# A nanobody against a HicB-like antitoxin

A phenylalanine stands out at this site, offering a flat, nonpolar ring on a strand with acidic residues around it. It belongs to the target, a HicB-like antitoxin domain-containing protein from Enterobacterales, and the binder is a 119-residue nanobody. Nothing here comes from an assay: all structures and all effects on binding are computed.

Target sequence: MRYPVFVFMTKSGTYDGYFVDAIGCFFAGDTFDEALRDAELSFKQYMEVLAEDGGHTPAPSDEAACIDDPRLAQDNGVLAFVEIVHQA

Starting nanobody: QVQLQESGGGLVQAGGSLRLSCAASGTFTHDYVQGWYRQAPGKQREWVAGISRDDRPYYADFVKGRFTISRDNAKNTVFLQMNSLKPEDTAVYYCNRRITRSGGGSFPWGKGTQVTVSS

The two are predicted to dock like this:
Amino acid sequence: MRYPVFVFMTKSGTYDGYFVDAIGCFFAGDTFDEALRDAELSFKQYMEVLAEDGGHTPAPSDEAACIDDPRLAQDNGVLAFVEIVHQA
Amino acid sequence: QVQLQESGGGLVQAGGSLRLSCAASGTFTHDYVQGWYRQAPGKQREWVAGISRDDRPYYADFVKGRFTISRDNAKNTVFLQMNSLKPEDTAVYYCNRRITRSGGGSFPWGKGTQVTVSS
Repeated sequence: MRYPVFVFMTKSGTYDGYFVDAIGCFFAGDTFDEALRDAELSFKQYMEVLAEDGGHTPAPSDEAACIDDPRLAQDNGVLAFVEIVHQA
Repeated sequence: QVQLQESGGGLVQAGGSLRLSCAASGTFTHDYVQGWYRQAPGKQREWVAGISRDDRPYYADFVKGRFTISRDNAKNTVFLQMNSLKPEDTAVYYCNRRITRSGGGSFPWGKGTQVTVSS
């Protein structure tokens, strides 16, 4: 499934981001591409904790819902998508 | 490697305040993110607050301005100032600091610190 993320440049010129649908699931990287790779790892770890606690993986929001999110413009961020493979 | 220790929990009356600390020791690697989570009995662990490498704070909606996350710029310590506490804030609070890097880092969850808010 494809999950929307917001990615933005930090003051030091690296990249931070978070998942729109996984509250508190942050990621980072020295480059944009490294940040997106870290996002997959971060989401996997987030979901492992959630599953351990008896929770369910959140459903992804669509692009239309994300475009209007004020956080995207506020942080001068970029909307991107991360492919997450789920186990049934 | 990073080692985390949460402290500052305790028993407090509703409307009171507590300040939680998350101290880290060991070698920092590149770019990590930091946050606070909590788990009440019989509930899932839920995110409370986070702070970016850029010192930008993020909060869960239920916080509603009552908590402030901060970082001491001279240390490996993150704080959560909790004001206007309510009985529903009763939980074990965990600090989580994630090492970001190709190849991934472990998430060292601490033992947590108990916060109990009496009515």

Numbering runs sequentially along each chain, without an antibody scheme. At the outset, the nanobody's Val33, Trp47 and Tyr58 surround that ring, target Phe26. Its CDR2 loop faces the target's strands, while CDR3 follows a helix bearing target Asp38 and Gln45. Each candidate is made from, and compared with, the best design so far, called the template.

## The strands and the neighbouring helix

What does Arg53Leu/Gly104Leu/Phe107Gly do in CDR2 and CDR3?

Result: The candidate is predicted to bind worse. Arg53 has a hydrogen bond to target Thr14 and a salt bridge to Asp16, neither of which leucine can make. Gly107 gives up the phenylalanine's contact with target Gln45, and Leu104 finds no lasting partner. Any of the three mutations could contribute.

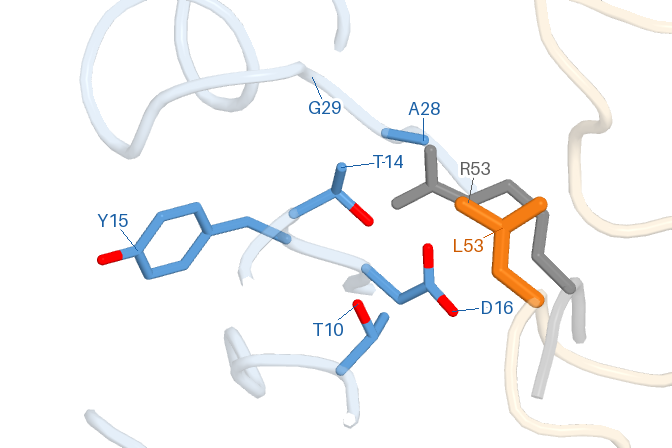
Arg53Leu near target Thr14, Asp16 and Ala28, with the old side chain gray, the new one orange and target residues blue. Only one of the repeated predictions is pictured each time, with dashes for its possible hydrogen bonds; only those that persist from model to model count as bonds in the text.

How does Val33Leu/Asp54Trp, in CDR1 and CDR2, fare?

Result: It ranks far worse. In the template, Val33 rests on target Phe26 and Asp54 skims Thr10 and Lys11. The candidate cannot be placed reliably on the target, so it has no contacts to interpret, though added bulk is a possible cause.

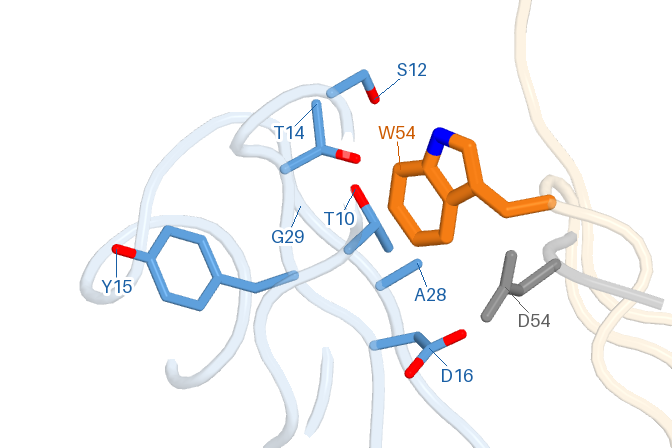
Asp54Trp with target Thr10, Ser12, Thr14 and Asp16.

What happens with Thr100Lys in CDR3?

Result: The mutation is predicted to be neutral. Thr100 lies against target Asp38, but lysine makes no consistent contact despite its complementary charge. The nanobody's Arg56 and Arg98 also loosen slightly. The template stays.

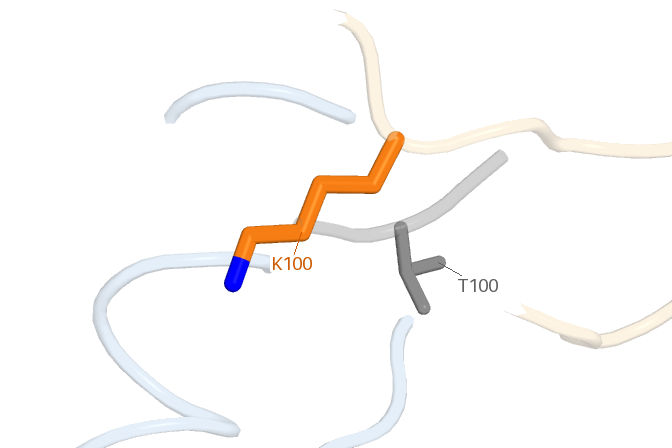
Thr100Lys, with the old binder laid onto the new pose and no target residue near enough to draw.

What is the effect of Ser52Val/Asp54Thr/Arg101Lys in CDR2 and CDR3?

Result: The candidate ranks about the same and is not kept. Val52 settles against target Asp16 and Phe26, and Thr54 hydrogen-bonds to Asp16. However, salt bridges from nanobody position 101 to target Asp30 and from Arg53 to target Asp16 disappear. Gains and losses may cancel.

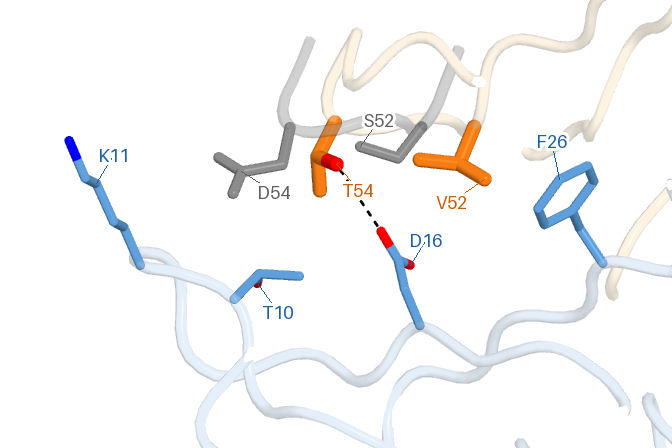
Asp54Thr and Ser52Val with target Thr10, Lys11, Asp16 and Phe26.

What follows from Val33Ile/Ser52Ile/Arg53Tyr in CDR1 and CDR2?

Result: The combination is predicted to improve binding and becomes the template. Ile33 reaches beyond target Phe26 to Phe27 and Ala28. Ile52 covers target Asp16 and Phe26, where serine only grazed Asp16. Tyr53 trades arginine's polar bonds for packing against target Thr10, Thr14 and Ala28. Fuller burial of the Phe26 ring is a plausible reason, but no mutation is isolated.

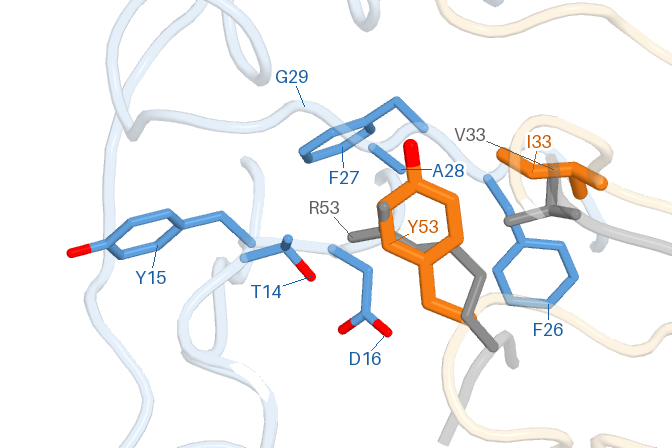
Arg53Tyr and Val33Ile with target Thr14, Asp16, Phe26, Phe27 and Ala28.

How does Arg98Leu in CDR3 compare?

Result: It is a far poorer predicted binder. Arg98 forms a salt bridge with target Asp38, hydrogen-bonds to the Phe26 backbone and lies along Ser42 and Gln45. With leucine, no trustworthy binding mode emerges. The long, charged side chain probably anchors the nanobody between strand and helix.

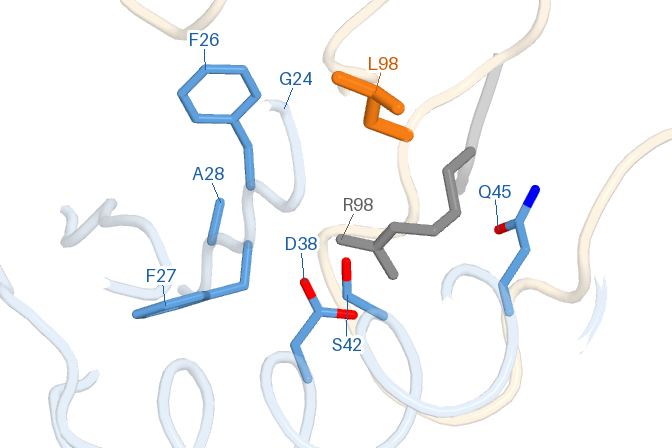
Arg98Leu laid onto the earlier design's pose, with target Phe26, Asp38, Ser42 and Gln45.

## Aromatic side chains and the CDR loops

What does Tyr58Trp do in CDR2?

Result: It is predicted to impair binding. Tryptophan keeps tyrosine's contacts with target Tyr18 and Phe26 and adds Phe8. The contacts do not explain the decline.

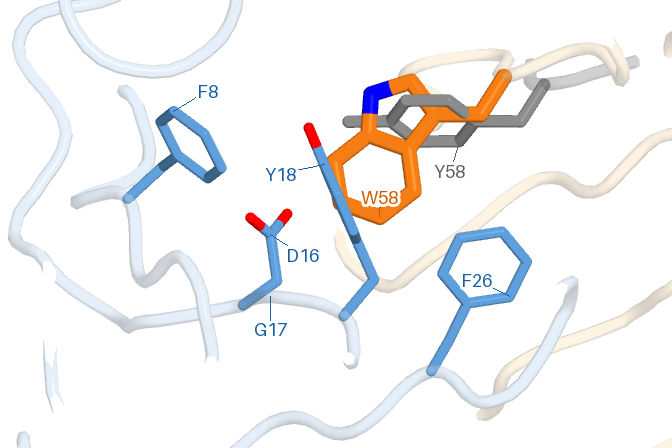
Tyr58Trp with target Phe8, Tyr18 and Phe26.

What about Tyr53Phe in the same loop?

Result: The ranking is essentially unchanged, and Tyr53 stays. Phenylalanine still lies on target Thr10, Thr14 and Ala28, and also meets Gly29. The tyrosine hydroxyl appears to contribute little.

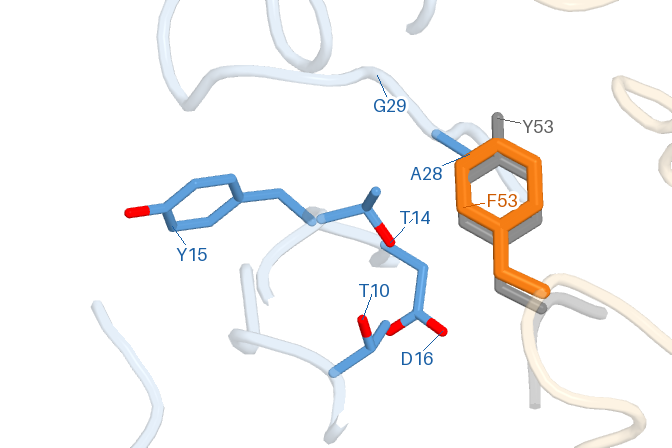
Tyr53Phe with target Thr10, Thr14, Ala28 and Gly29.

How does Ile99Met/Arg101Ile in CDR3 fare?

Result: This candidate is predicted to bind better, and both mutations enter the template. Position 101 gives up its salt bridge to target Asp30. Instead, isoleucine nestles against Asp38 and Leu41 on the target helix, and its backbone hydrogen-bonds to Asp38. Met99 has no persistent contact, whereas Ile99 brushed target Asp38. The helix packing is the likelier explanation, although Met99 could act indirectly.

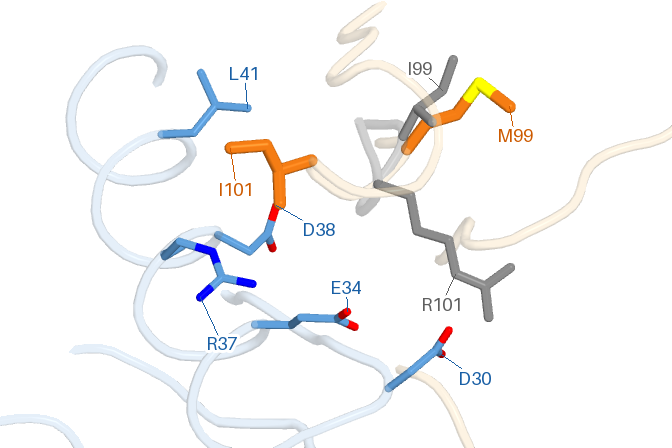
Arg101Ile and Ile99Met with target Asp30, Arg37, Asp38 and Leu41.

What happens with Phe28Thr in CDR1?

Result: It is predicted to be neutral and is not adopted. Neither side chain engages the target consistently, which probably explains the tolerance. Elsewhere, the nanobody's Arg56 slips off target Phe8.

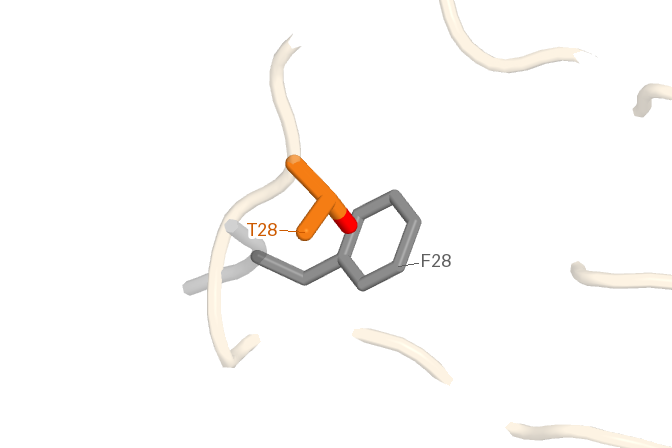
Phe28Thr, with no target residue close enough to be drawn.

What is the effect of Asp54Tyr in CDR2?

Result: The mutation is predicted to be deleterious. Asp54 touches target Thr10 and hydrogen-bonds to the Lys11 backbone, while tyrosine leans on Ser12 instead. The nanobody's Phe107 also leaves target Gln45. Together with the earlier tryptophan candidate, this suggests that large rings fit poorly here.

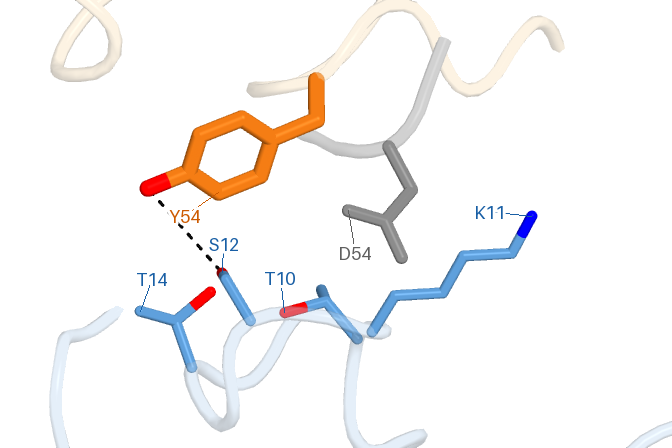
Asp54Tyr with target Thr10, Lys11 and Ser12.

## Along the helix

What does Ile101Thr/Phe107Tyr do in CDR3?

Result: It ranks worse. The smaller, more polar Thr101 only skims target Asp38 and Leu41 and lacks the backbone hydrogen bond. Tyr107 loses phenylalanine's hold on target Gln45 and Val49. Both mutations reduce contact with the helix, so either may be responsible.

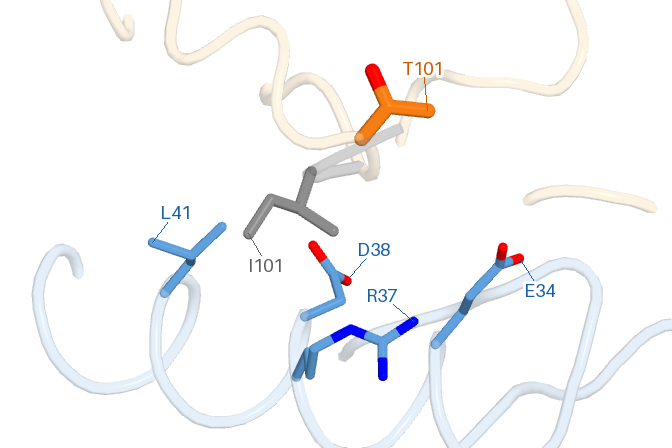
Ile101Thr with target Arg37, Asp38 and Leu41.

How does Tyr32Asn/Thr100Val, in CDR1 and CDR3, compare?

Result: Predicted binding is worse. Tyr32 covers target Phe26, Phe27 and Ala28 and hydrogen-bonds to the Phe26 backbone, all of which asparagine loses. Val100 keeps threonine's contacts with target Ala28 and Asp38, making position 32 the likelier cause. The nanobody also loses packing at target Leu41, Gln45 and Val49.

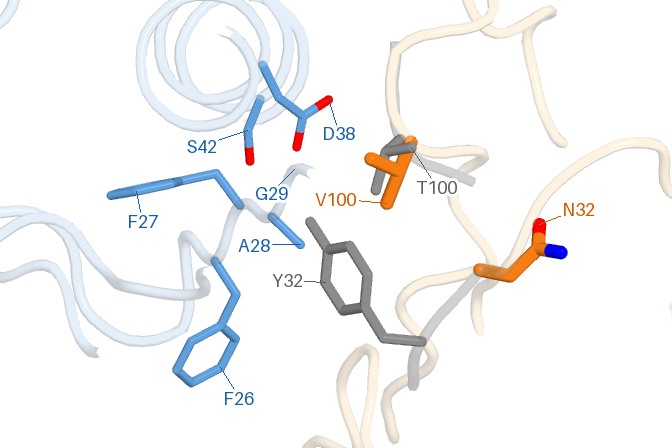
Thr100Val and Tyr32Asn with target Phe26, Phe27, Ala28 and Asp38.

What follows from Gln34Val/Arg56Lys/Arg98Lys, across all three CDRs?

Result: The candidate is a poorer predicted binder. Lys56 keeps the salt bridge to target Asp75 but loses Asp16 and Phe8. Lys98 still pairs with target Asp38, but hydrogen-bonds to Ser42 instead of Gln45. Position 34 is a marginal contact before and after. Lysine may lack arginine's capacity to engage several partners, but the nanobody also repositions, which blurs the cause.

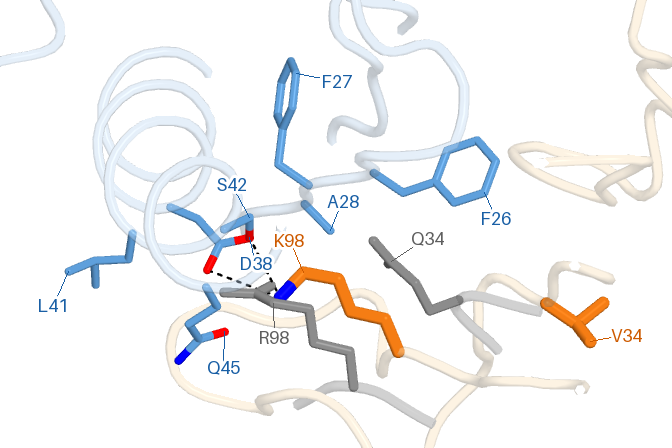
Arg98Lys and Gln34Val with target Phe26, Asp38, Ser42 and Gln45.

## CDR2 on the strands

What does Tyr53Arg do in the current template?

Result: It is predicted to be beneficial and is carried forward. Arginine preserves tyrosine's packing against target Ala28 and Gly29. It adds salt bridges to target Asp16 and Asp30, plus hydrogen bonds to Thr14 and the Gly29 backbone. A long, positive side chain seems to suit this acidic patch. The earlier gain that introduced Tyr53 may therefore have come from the accompanying isoleucines.

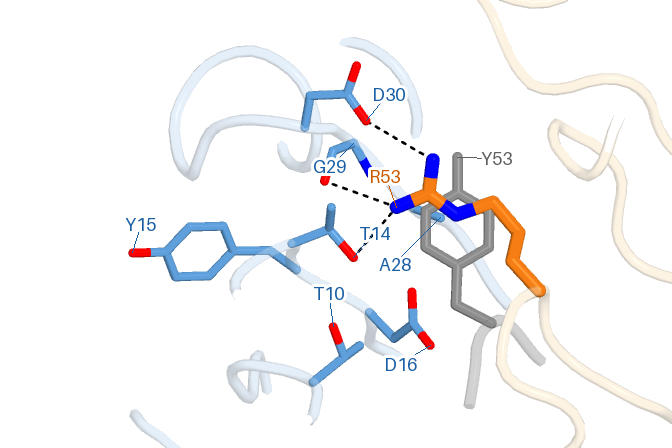
Tyr53Arg with target Thr14, Asp16, Gly29 and Asp30.

How does Ile52His/Arg53Tyr fare?

Result: It is predicted to bind far worse. Tyr53 surrenders both salt bridges and its position's hydrogen bonds. His52 still touches target Asp16 and Phe26 and gains a hydrogen bond to Asp16, while the nanobody's Gly105 and Phe107 lose target Gln45. Reversing the previous gain accounts for some decline, and a polar ring may also suit Phe26 less well than isoleucine.

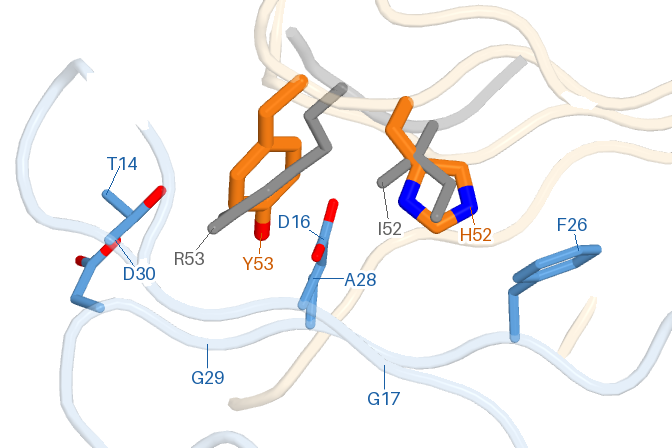
Arg53Tyr and Ile52His with target Thr14, Asp16, Phe26 and Ala28.

## The whole interface

The best design carries Val33Ile/Ser52Ile/Ile99Met/Arg101Ile, with Arg53 restored. It ranks far better than the starting nanobody, and its predicted interface is moderately confident.

Final nanobody: QVQLQESGGGLVQAGGSLRLSCAASGTFTHDYIQGWYRQAPGKQREWVAGIIRDDRPYYADFVKGRFTISRDNAKNTVFLQMNSLKPEDTAVYYCNRRMTISGGGSFPWGKGTQVTVSS

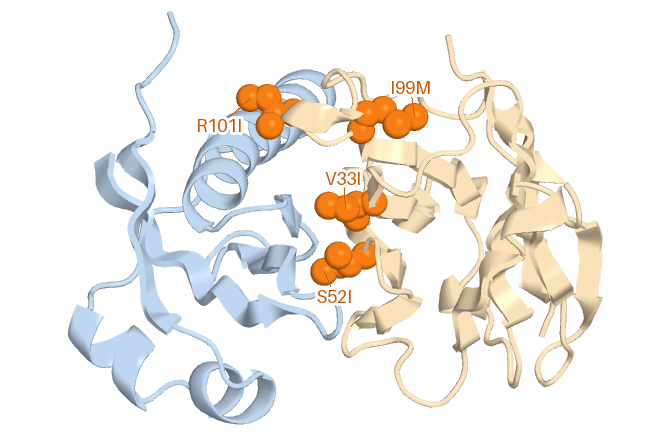
The final complex, with the target pale blue, the binder pale orange and side chains that differ from the start as orange spheres.

The predictions favor nonpolar cover for target Phe26, supplied by the nanobody's Ile33, Ile52, Trp47 and Tyr58. They favor arginines facing the target's aspartates: Arg53 for Asp16 and Asp30, Arg98 for Asp38, and Arg56 for Asp75. Along the helix, they favor hydrophobic Ile101 at target Leu41 and Phe107 at target Gln45. The framework's Arg45 and Trp109, never varied, complete the interface around target Val49, Glu52 and Asp53.

The clearest things to avoid, by these predictions, are leucine at nanobody position 98, a large ring at 54 and tryptophan at 58. Histidine at 52, asparagine at 32, threonine at 101 and replacements for Phe107 are also suspect, though each was tried only alongside other mutations.